Engineer: How does an antibody grip a surface where acidic loops run beside nonpolar side chains? Burying charged groups costs them their water, and that is the problem at this site on an anti-sigma factor from Actinomycetota.

The target sequence is: MISMVGAGSERDARASIELQPQDEAGNWPMQVLVRGLEPSRDRDDFYELWLTRDGRTIASCGRFIVAGGLTTVQLSVPYGLRRYDGWVVTRAGSDEILLTTS

The starting Fv is: VH: EVQLQESGTELVKPGASVKISCKASGYTFTYYGMHWVKQRPEQGLEWIGYIWVLMGIIKYNEKFKVKATLTADQSSSTAYMQLNSLTSEDSAVYFCKRRPGTRSKIAYWGQGTTLTVSS VL: DIELTQSPSSLSASLGGKVTITCKASQDISYLNGWYQHKPGKGPRLLIHYTNKLAPGIPSRFRGSGSGRDYSFSISNLEGGDIATYYCLQEYYTSTFGGGTKLEIK

Predicted starting complex, target first:
């Protein structure tokens, strides 16, 4: 289980990532649990999970909409995860990192 | 506290280049975009572009795409803007800025760098 | 790109009076990111964010409103210190400033 904490102005936001075994098509399914982010206003107000390496984003893991309270998201990525050292969350239209693993 | 400290006033000749710096403190530099704005008294404020180190994003206003080059040094938390082939139209005050955060409703601006291009 | 058409380009008003400035977006936007005050020799000062929210330390005589493409900003009980140029700003994708409104007090 990978824990994420709020960065910058979202100090109370939290997320966790539970990786599942690689599926038969080579994807890495995962469940993302998120709390403390502002609820999305519409479908264009999405959040996005990213893989990072050496302090830079490398690949998107998918987009999600936040509702009030706890949000549960199922994502799946086709990447070799050993190549990456961190995770971050961003919000559409923003230039702020909202959650990070480190 | 968040602070943006720009380099000092520059007096340069036409045709030269200049590199303006913006040193950030009080926050994690790579987690936010750094924006640049040009101000001339009768032309108002013009957005030049931004650099967001962690996301690997550099975007320019099309008007400035040839004129300006944005870079950053993450180890010194410093953003740079280079202006090339200077003319009198480039004489202006240049600001770096950071957008308000999601919870913090404060925009942060550098003090401005006055560039004078004189023949 | 989204363009912001700000009106009027200049204003003259009396101390204690009220002025209203408008900002029209070239397409619908969810909100207007800010209204800024700019005085020579200083960095721009954020007055209103998120269409109608006062920035910290800004008095309630500054107000913002609007939705969609049409936004407005007003200053009541005008003071000499309000002499400045005012700008609307959107940052939905890239950033765009309105053309500015120069306020003079006679």
């Amino acid at each position: 289980m990978i824990s994420m904490v709020g960065a910058g102005s979202e100090r109370d936001a939290r997320a966790s990532i539970e990786l599942q075994p690689q599926d038969e098509a080579g994807n890495w399914p995962m469940q993302v649990l998120v709390r403390g982010l502002e609820p999305s206003r519409d479908r264009d107000d999405f959040y996005e999970l990213w893989l990072t390496r050496d302090g830079r984003t490398i690949a998107s893991c998918g987009r999600f909409i936040v509702a009030g309270g706890l949000t549960t998201v199922q994502l799946s990525v086709p990447y070799g995860l050993r190549r990456y050292d961190g995770w971050v969350v961003t919000r559409a239209g923003s230039d702020e990192i909202l959650l990070t693993t480190s | 506290e968040v602070q943006l400290q720009e380099s000092g006033t520059e007096l340069v000749k036409p045709g030269a280049s200049v590199k303006i710096s913006c040193k950030a403190s009080g926050y994690t530099f790579t987690y936010y975009g750094m924006h640049w704005v040009k101000q001339r008294p009768e032309q108002g404020l013009e957005w030049i572009g931004y650099i967001w180190v962690l996301m690997g994003i550099i975007k320019y206003n099309e008007k400035f795409k040839v004129k300006a080059t944005l870079t950053a040094d993450q180890s010194s938390s410093t953003a740079y803007m280079q202006l090339n082939s200077l003319t009198s139209e480039d004489s202006a005050v240049y600001f770096c800025k950071r957008r308000p955060g999601t919870r913090s409703k404060i925009a942060y601006w550098g003090q401005g760098t006055t560039l004078t291009v004189s023949s | 790109d989204i363009e912001l058409t700000q009106s009027p380009s200049s204003l003259s008003a009396s101390l204690g009076g009220k002025v209203t400035i408008t900002c029209k977006a070239s397409q619908d936007i969810s909100y207007l990111n800010g209204w800024y005050q700019h005085k020579p020799g200083k960095g721009p000062r954020l007055l209103i964010h998120y269409t109608n929210k006062l920035a910290p330390g800004i008095p309630s005589r500054f107000r913002g409103s609007g939705s969609g493409r049409d936004y407005s900003f007003s200053i009541s009980n005008l003071e000499g210190g309000d002499i400045a140029t005012y700008y609307c700003l959107q940052e939905y994708y890239t950033s765009t400033f309105g053309g500015g409104t120069k306020l003079e007090i006679k």

Analyst: The structures are computed, and every effect on binding is an estimate that no experiment has tested. HC and LC mark the binder's heavy and light chains, and numbering is sequential along each chain.

Engineer: Would you expect LC E91L to destabilise the complex?

Analyst: Yes, it is predicted to be greatly destabilised. LC Glu91, in CDR-L3, only grazes target Gly93, yet with leucine the binder has no reliable placement. So faint a contact does not explain the loss.

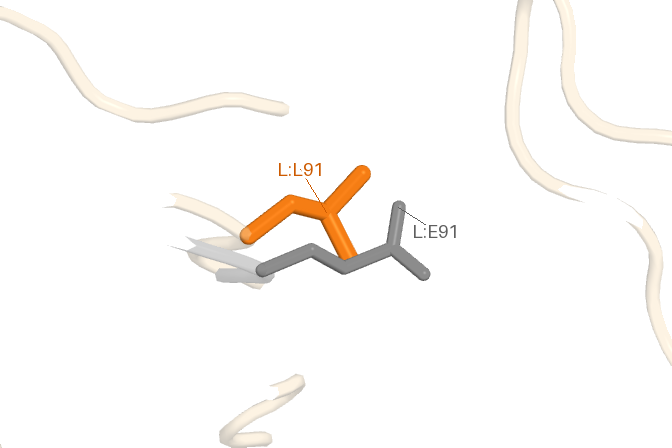
LC E91L is shown with the old side chain gray and the new one orange; target residues, blue in close-ups, are too distant to appear. Here and below, any dashes link polar atoms that lie close in one sampled model; only those that persist from model to model count as bonds in the text.

Engineer: Relative to the parent sequence, would HC T102N raise or lower binding?

Analyst: Lower it sharply, the predictions say. HC Thr102, in CDR-H3, makes backbone hydrogen bonds with target Ser9 and Glu96, adds another hydrogen bond to Glu96, and rests against Glu10. Asparagine gives no dependable pose. It is polar too, so threonine's particular shape and hydroxyl position may matter.

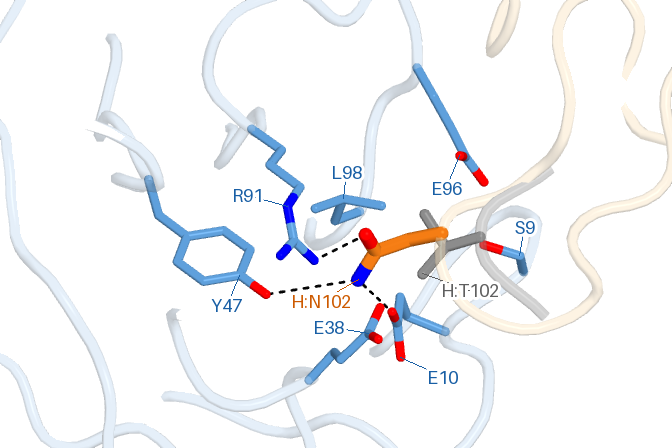
HC T102N is shown among target residues including Ser9, Glu10 and Glu96.

Engineer: Does HC Y31R undermine what the parent sequence already does well?

Analyst: Yes, it is predicted to undermine it badly. HC Tyr31, in CDR-H1, lies against target Ala7, Ile97 and Thr100, and its backbone hydrogen-bonds to that of Ile97. The arginine variant cannot be placed with confidence. A flexible, charged side chain probably covers this largely nonpolar patch less well than a flat ring.

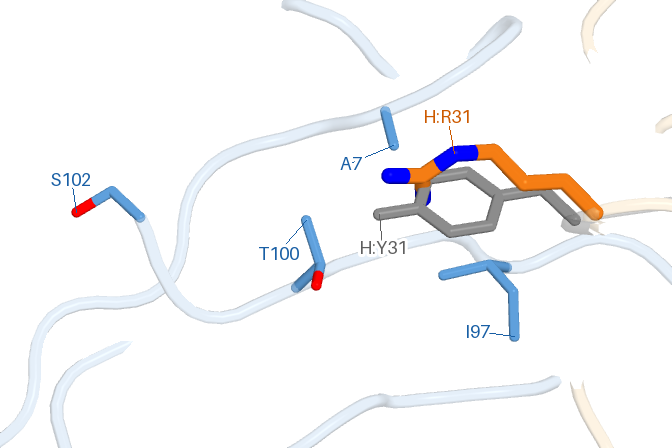
HC Y31R is shown with target Ala7, Ile97, Thr100 and Ser102.

Engineer: What happens to binding when the binder carries HC T102D?

Analyst: Predicted binding deteriorates severely. No trustworthy pose remains to show whether the threonine's hydrogen bonds are replaced. Aspartate would put a negative charge near target Glu10 and Glu96, so repulsion may compound the change in shape.

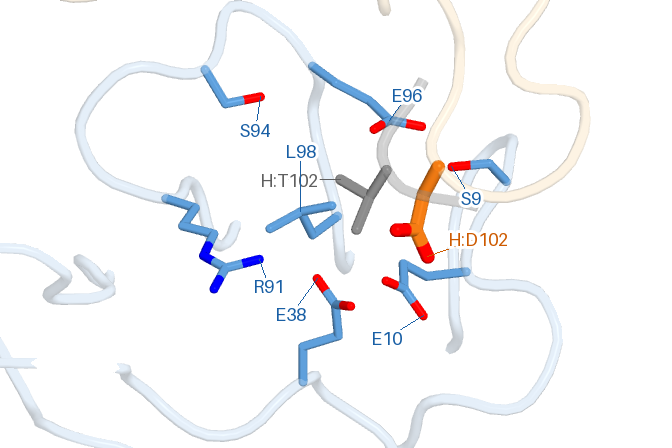
HC T102D is overlaid on the parent pose, near target Ser9, Glu10, Arg91 and Glu96.

Engineer: Would you expect HC T102H/LC Y50P to destabilise the complex?

Analyst: Yes, the modelled complex is less stable. HC His102 keeps a backbone hydrogen bond to target Glu96, hydrogen-bonds to Glu10, and touches Glu38, Arg91 and Leu98, but the Ser9 bond and the second Glu96 bond disappear. In CDR-L2, proline gives up the hydrogen bond and packing between LC Tyr50 and target Arg41. HC Tyr31 also loses contact with target Thr100. Neither replacement can be blamed alone.

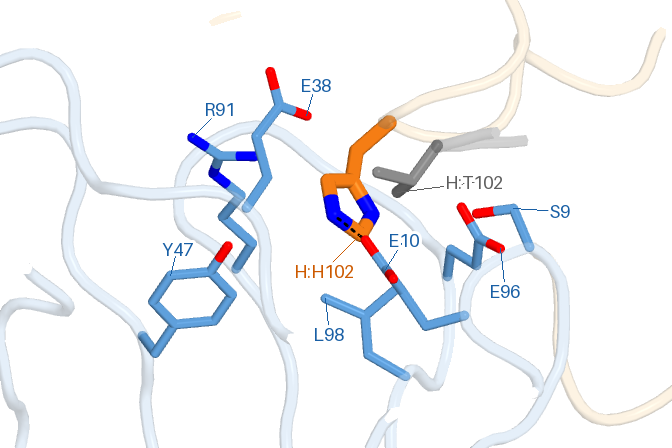
HC T102H is shown among target residues including Glu10, Glu38, Arg91, Glu96 and Leu98.

Engineer: Would HC G33E raise or lower binding compared with the parent sequence?

Analyst: It is expected to lower it a great deal. HC Gly33 forms a main-chain hydrogen bond with the backbone of target Asp95, whereas the variant has no convincing pose. Glutamate plausibly crowds this close approach and brings like charges together.

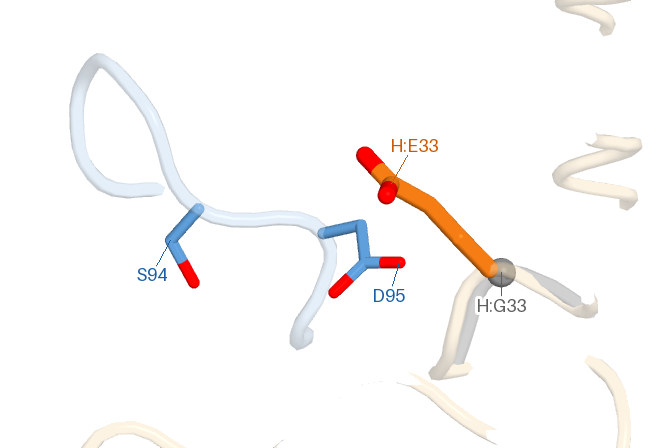
HC G33E is overlaid on the parent pose beside target Ser94 and Asp95.

Engineer: Does HC W52K/LC E91T undermine the parent sequence's hold on the target?

Analyst: Yes, severely, in the predictions. HC Trp52, in CDR-H2, spreads across target Thr90 and the loop from Ser94 to Ile97, while LC Glu91 merely brushes target Gly93. The variant's placement is uncertain. Lysine might seem suited to an acidic loop, but it lacks the broad indole surface. The LC replacement may also contribute, since leucine there is unfavorable alone.

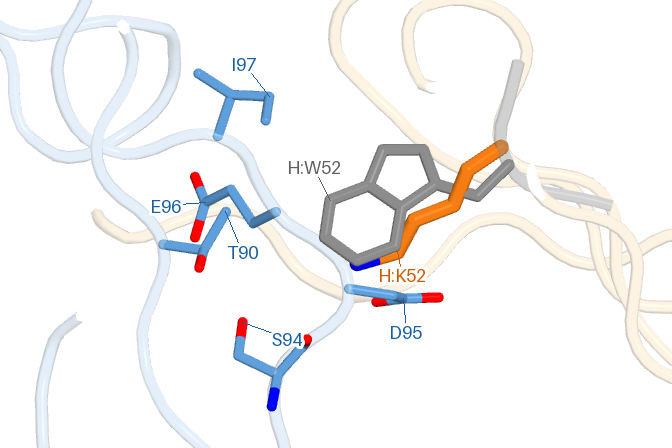
HC W52K is overlaid on the parent pose with target Thr90 and Ser94 through Ile97.

Engineer: What happens to binding with HC Y31G?

Analyst: It is predicted to deteriorate steeply, with no reliable pose. Glycine could in principle keep the backbone bond to target Ile97, so the result suggests that the tyrosine's side-chain packing matters. Extra loop flexibility may add to the cost.

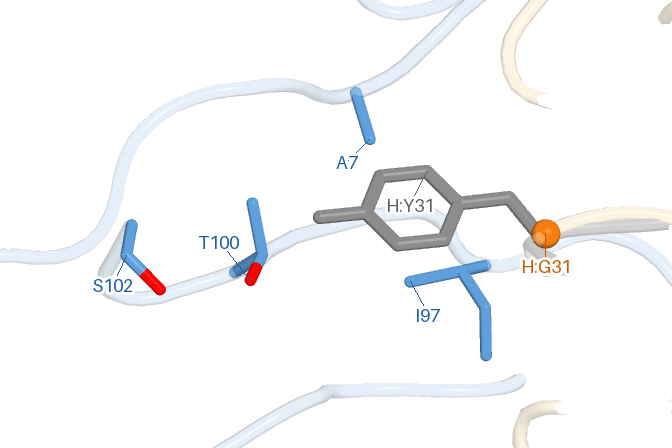
HC Y31G is overlaid on the parent pose near target Ala7, Ile97 and Thr100.

Engineer: Would you expect HC G33N/M55H to destabilise the complex?

Analyst: Yes, the computed destabilisation is large. In the parent, HC Gly33 sits against target Asp95, and HC Met55 nestles among target Trp50, Thr57, Thr90 and Ile97. The variant yields no credible arrangement. Asparagine may crowd the loop, and the more rigid, polar histidine may fit poorly where methionine adapts, but their effects cannot be separated.

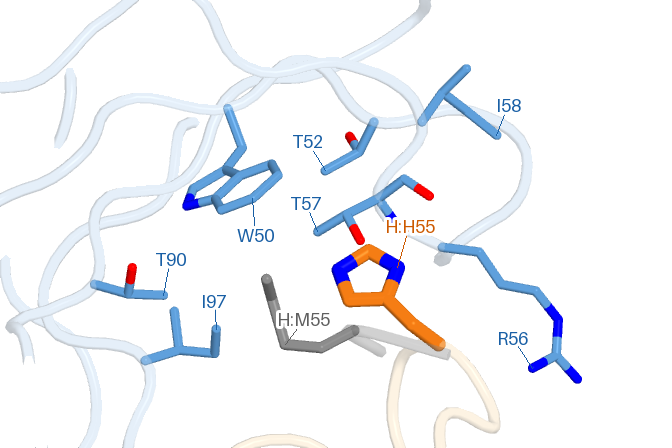
HC M55H is overlaid on the parent pose among target residues including Trp50, Thr57, Thr90 and Ile97.

Engineer: Against the parent sequence, would HC R99Y raise or lower binding?

Analyst: Lower it, by a wide predicted margin. HC Arg99, in CDR-H3, leans on target Asp95, placing positive charge near a carboxylate that also hydrogen-bonds with HC His35. Tyrosine leaves the pose unresolved, perhaps because it supplies bulk without that charge.

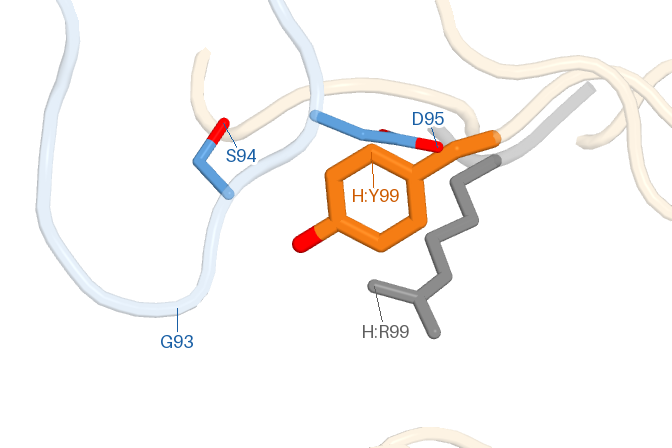
HC R99Y is overlaid on the parent pose with target Gly93, Ser94 and Asp95.

Engineer: Does HC Y31H/LC Y92R undermine what the parent sequence achieves?

Analyst: Yes, it is expected to weaken binding. HC Tyr31 covers target Ala7, Ile97 and Thr100, while LC Tyr92 only skims target Asp44 and Gly93. Neither new side chain can be located reliably. Histidine's smaller, more polar ring may be an incomplete substitute, though the arginine could share responsibility.

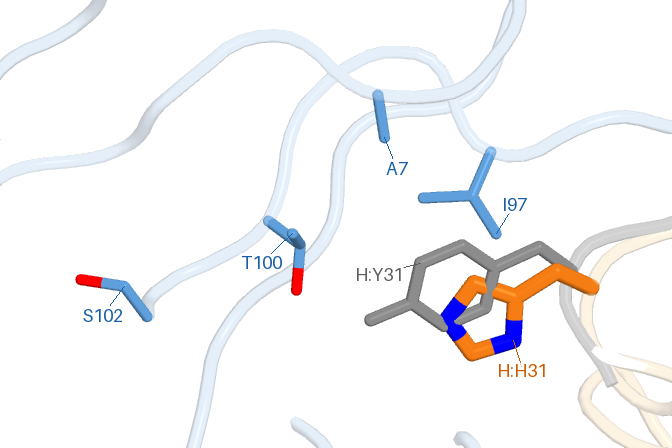
HC Y31H is shown with target Ala7, Ile97, Thr100 and Ser102.

Engineer: What happens to binding when the binder carries HC R99G?

Analyst: Modelled binding deteriorates greatly. Glycine removes the side chain that meets target Asp95, and no clear pose emerges. With both a large and a tiny neutral residue disfavored, arginine's combination of reach and charge looks important.

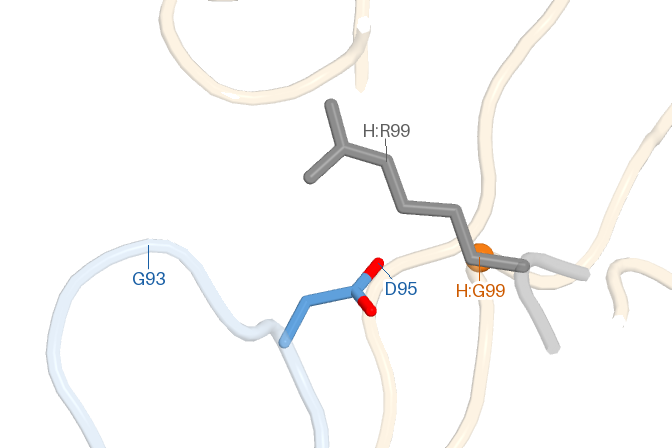
HC R99G is overlaid on the parent pose beside target Gly93 and Asp95.

Engineer: Would you expect HC L54Q to destabilise the complex?

Analyst: Yes, strongly, according to the predictions. HC Leu54, in CDR-H2, pairs its backbone with target Thr57 on a strand and lies against both Thr57 and Ile97. Glutamine gives no settled placement. Its amide probably pays a price for leaving water where leucine supplies nonpolar contact.

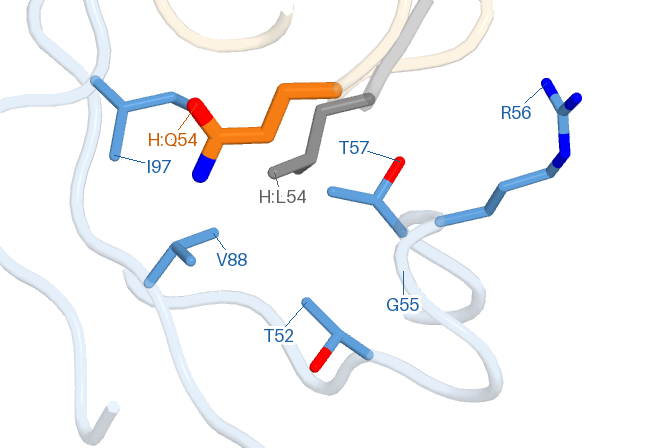
HC L54Q is overlaid on the parent pose among target residues including Gly55, Thr57, Val88 and Ile97.

Engineer: Does HC Y32V/I57K undermine what the parent sequence does well?

Analyst: No, it is predicted to build on it, and both replacements enter the parent sequence. HC Val32 still touches target Glu96 but gives up tyrosine's hydrogen bond to it. Neither isoleucine nor lysine at HC position 57 makes a lasting target contact. Elsewhere, HC Leu54 gains contact with target Gly55, and LC Tyr93 hydrogen-bonds to the backbone of target Gly93. Valine may let the loops settle differently, or lysine may complement the acidic surface from a distance, but neither is tested alone.

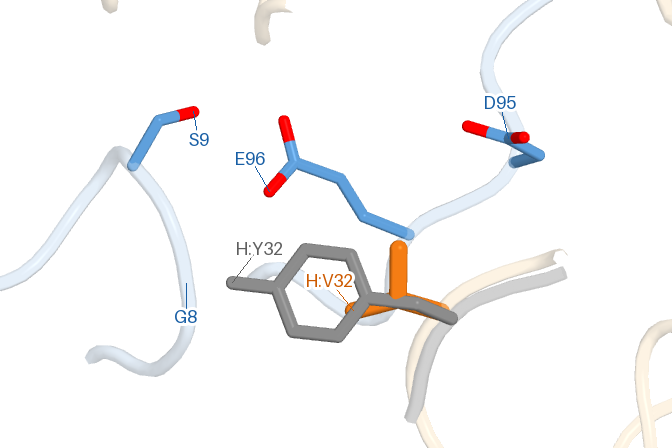
HC Y32V is shown with target Gly8, Ser9, Asp95 and Glu96.

Engineer: What happens to binding when this parent sequence carries LC S30R?

Analyst: Predicted binding improves, and the replacement is carried forward. LC Ser30, in CDR-L1, scarcely reaches target Asp42. Arginine forms salt bridges with both Asp42 and Asp44 and rests against the latter. Its length and charge apparently suit this acidic loop well enough to outweigh losing the hydrogen bond from LC Tyr93 to target Gly93.

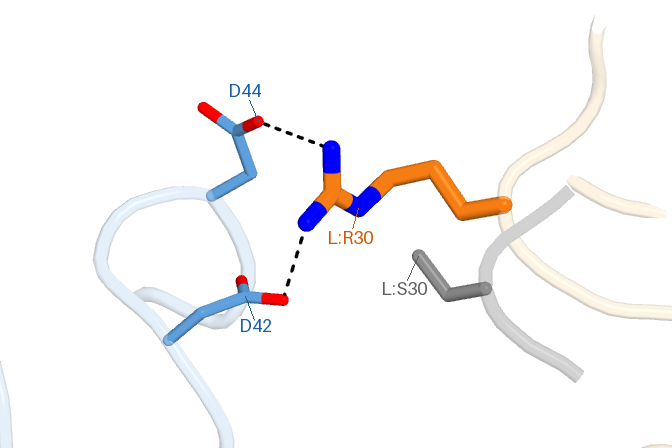
LC S30R is shown with target Asp42 and Asp44.

Engineer: Would you expect HC Y31S to destabilise the complex?

Analyst: Yes, it is predicted to be far less stable, so the parent sequence stands. Serine keeps the backbone bond and some contact with target Ile97, but loses Ala7 and Thr100, including the hydrogen bond that tyrosine makes to Thr100 in this parent. HC Trp52 also loses contact with target Ile97, and HC Val53 loses a backbone hydrogen bond to target Arg56. A hydroxyl without the ring seems too short to span the patch.

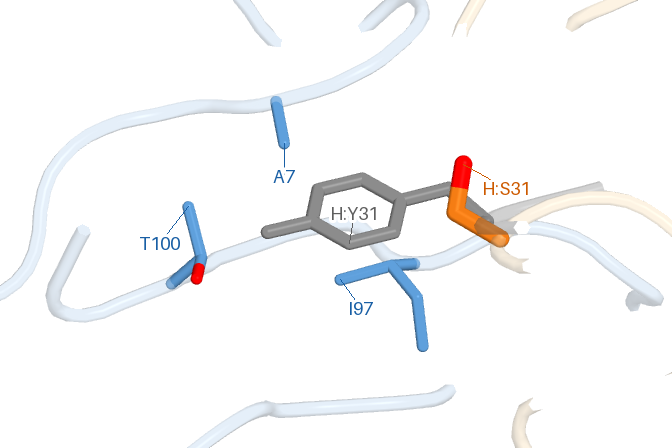
HC Y31S is shown with target Ala7, Ile97 and Thr100.

Engineer: Which design comes out best overall?

Analyst: The one carrying HC Y32V/I57K and LC S30R. It is predicted to bind far better than the start, with a confidently modelled interface.

Its sequence is: VH: EVQLQESGTELVKPGASVKISCKASGYTFTYVGMHWVKQRPEQGLEWIGYIWVLMGKIKYNEKFKVKATLTADQSSSTAYMQLNSLTSEDSAVYFCKRRPGTRSKIAYWGQGTTLTVSS VL: DIELTQSPSSLSASLGGKVTITCKASQDIRYLNGWYQHKPGKGPRLLIHYTNKLAPGIPSRFRGSGSGRDYSFSISNLEGGDIATYYCLQEYYTSTFGGGTKLEIK

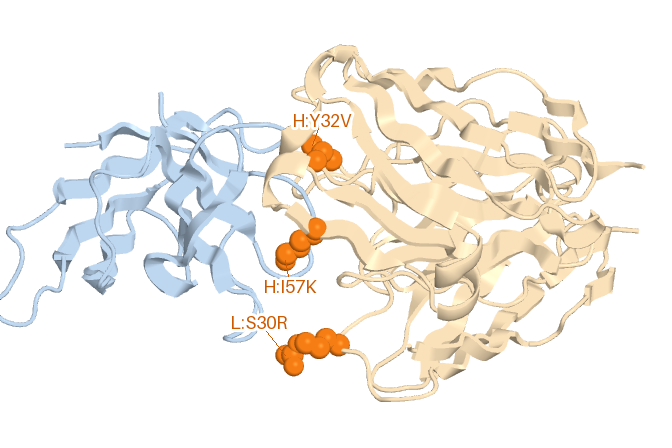
The whole final complex is shown with the target pale blue, the binder pale orange, and side chains that differ from the start as orange spheres.

Engineer: What does this target want from a binder?

Analyst: The predictions favor a heavy chain fitted closely around the target loop from Ser94 to Ile97. That means large aromatic rings at HC Tyr31 and Trp52, and nonpolar side chains at HC Leu54 and Met55 against the neighboring strands, although Trp52 and Met55 are only replaced in pairs with other residues. They also favor glycine at HC position 33 for a close backbone approach, and threonine's compact hydroxyl at HC position 102.

Around that core, they favor positive side chains that reach target carboxylates: HC Arg99 to Asp95, HC Arg103 to Glu10, and LC Arg30 to Asp42 and Asp44. The case for HC Arg103 rests on contacts alone. HC Val32 and Lys57 are favored as a pair, and LC Glu91 is best retained, though its contacts do not say why.

The predictions argue against adding acidic residues beside the target's carboxylates, removing the charge that faces Asp95, or trading the core's aromatic and nonpolar side chains for small, polar or charged ones.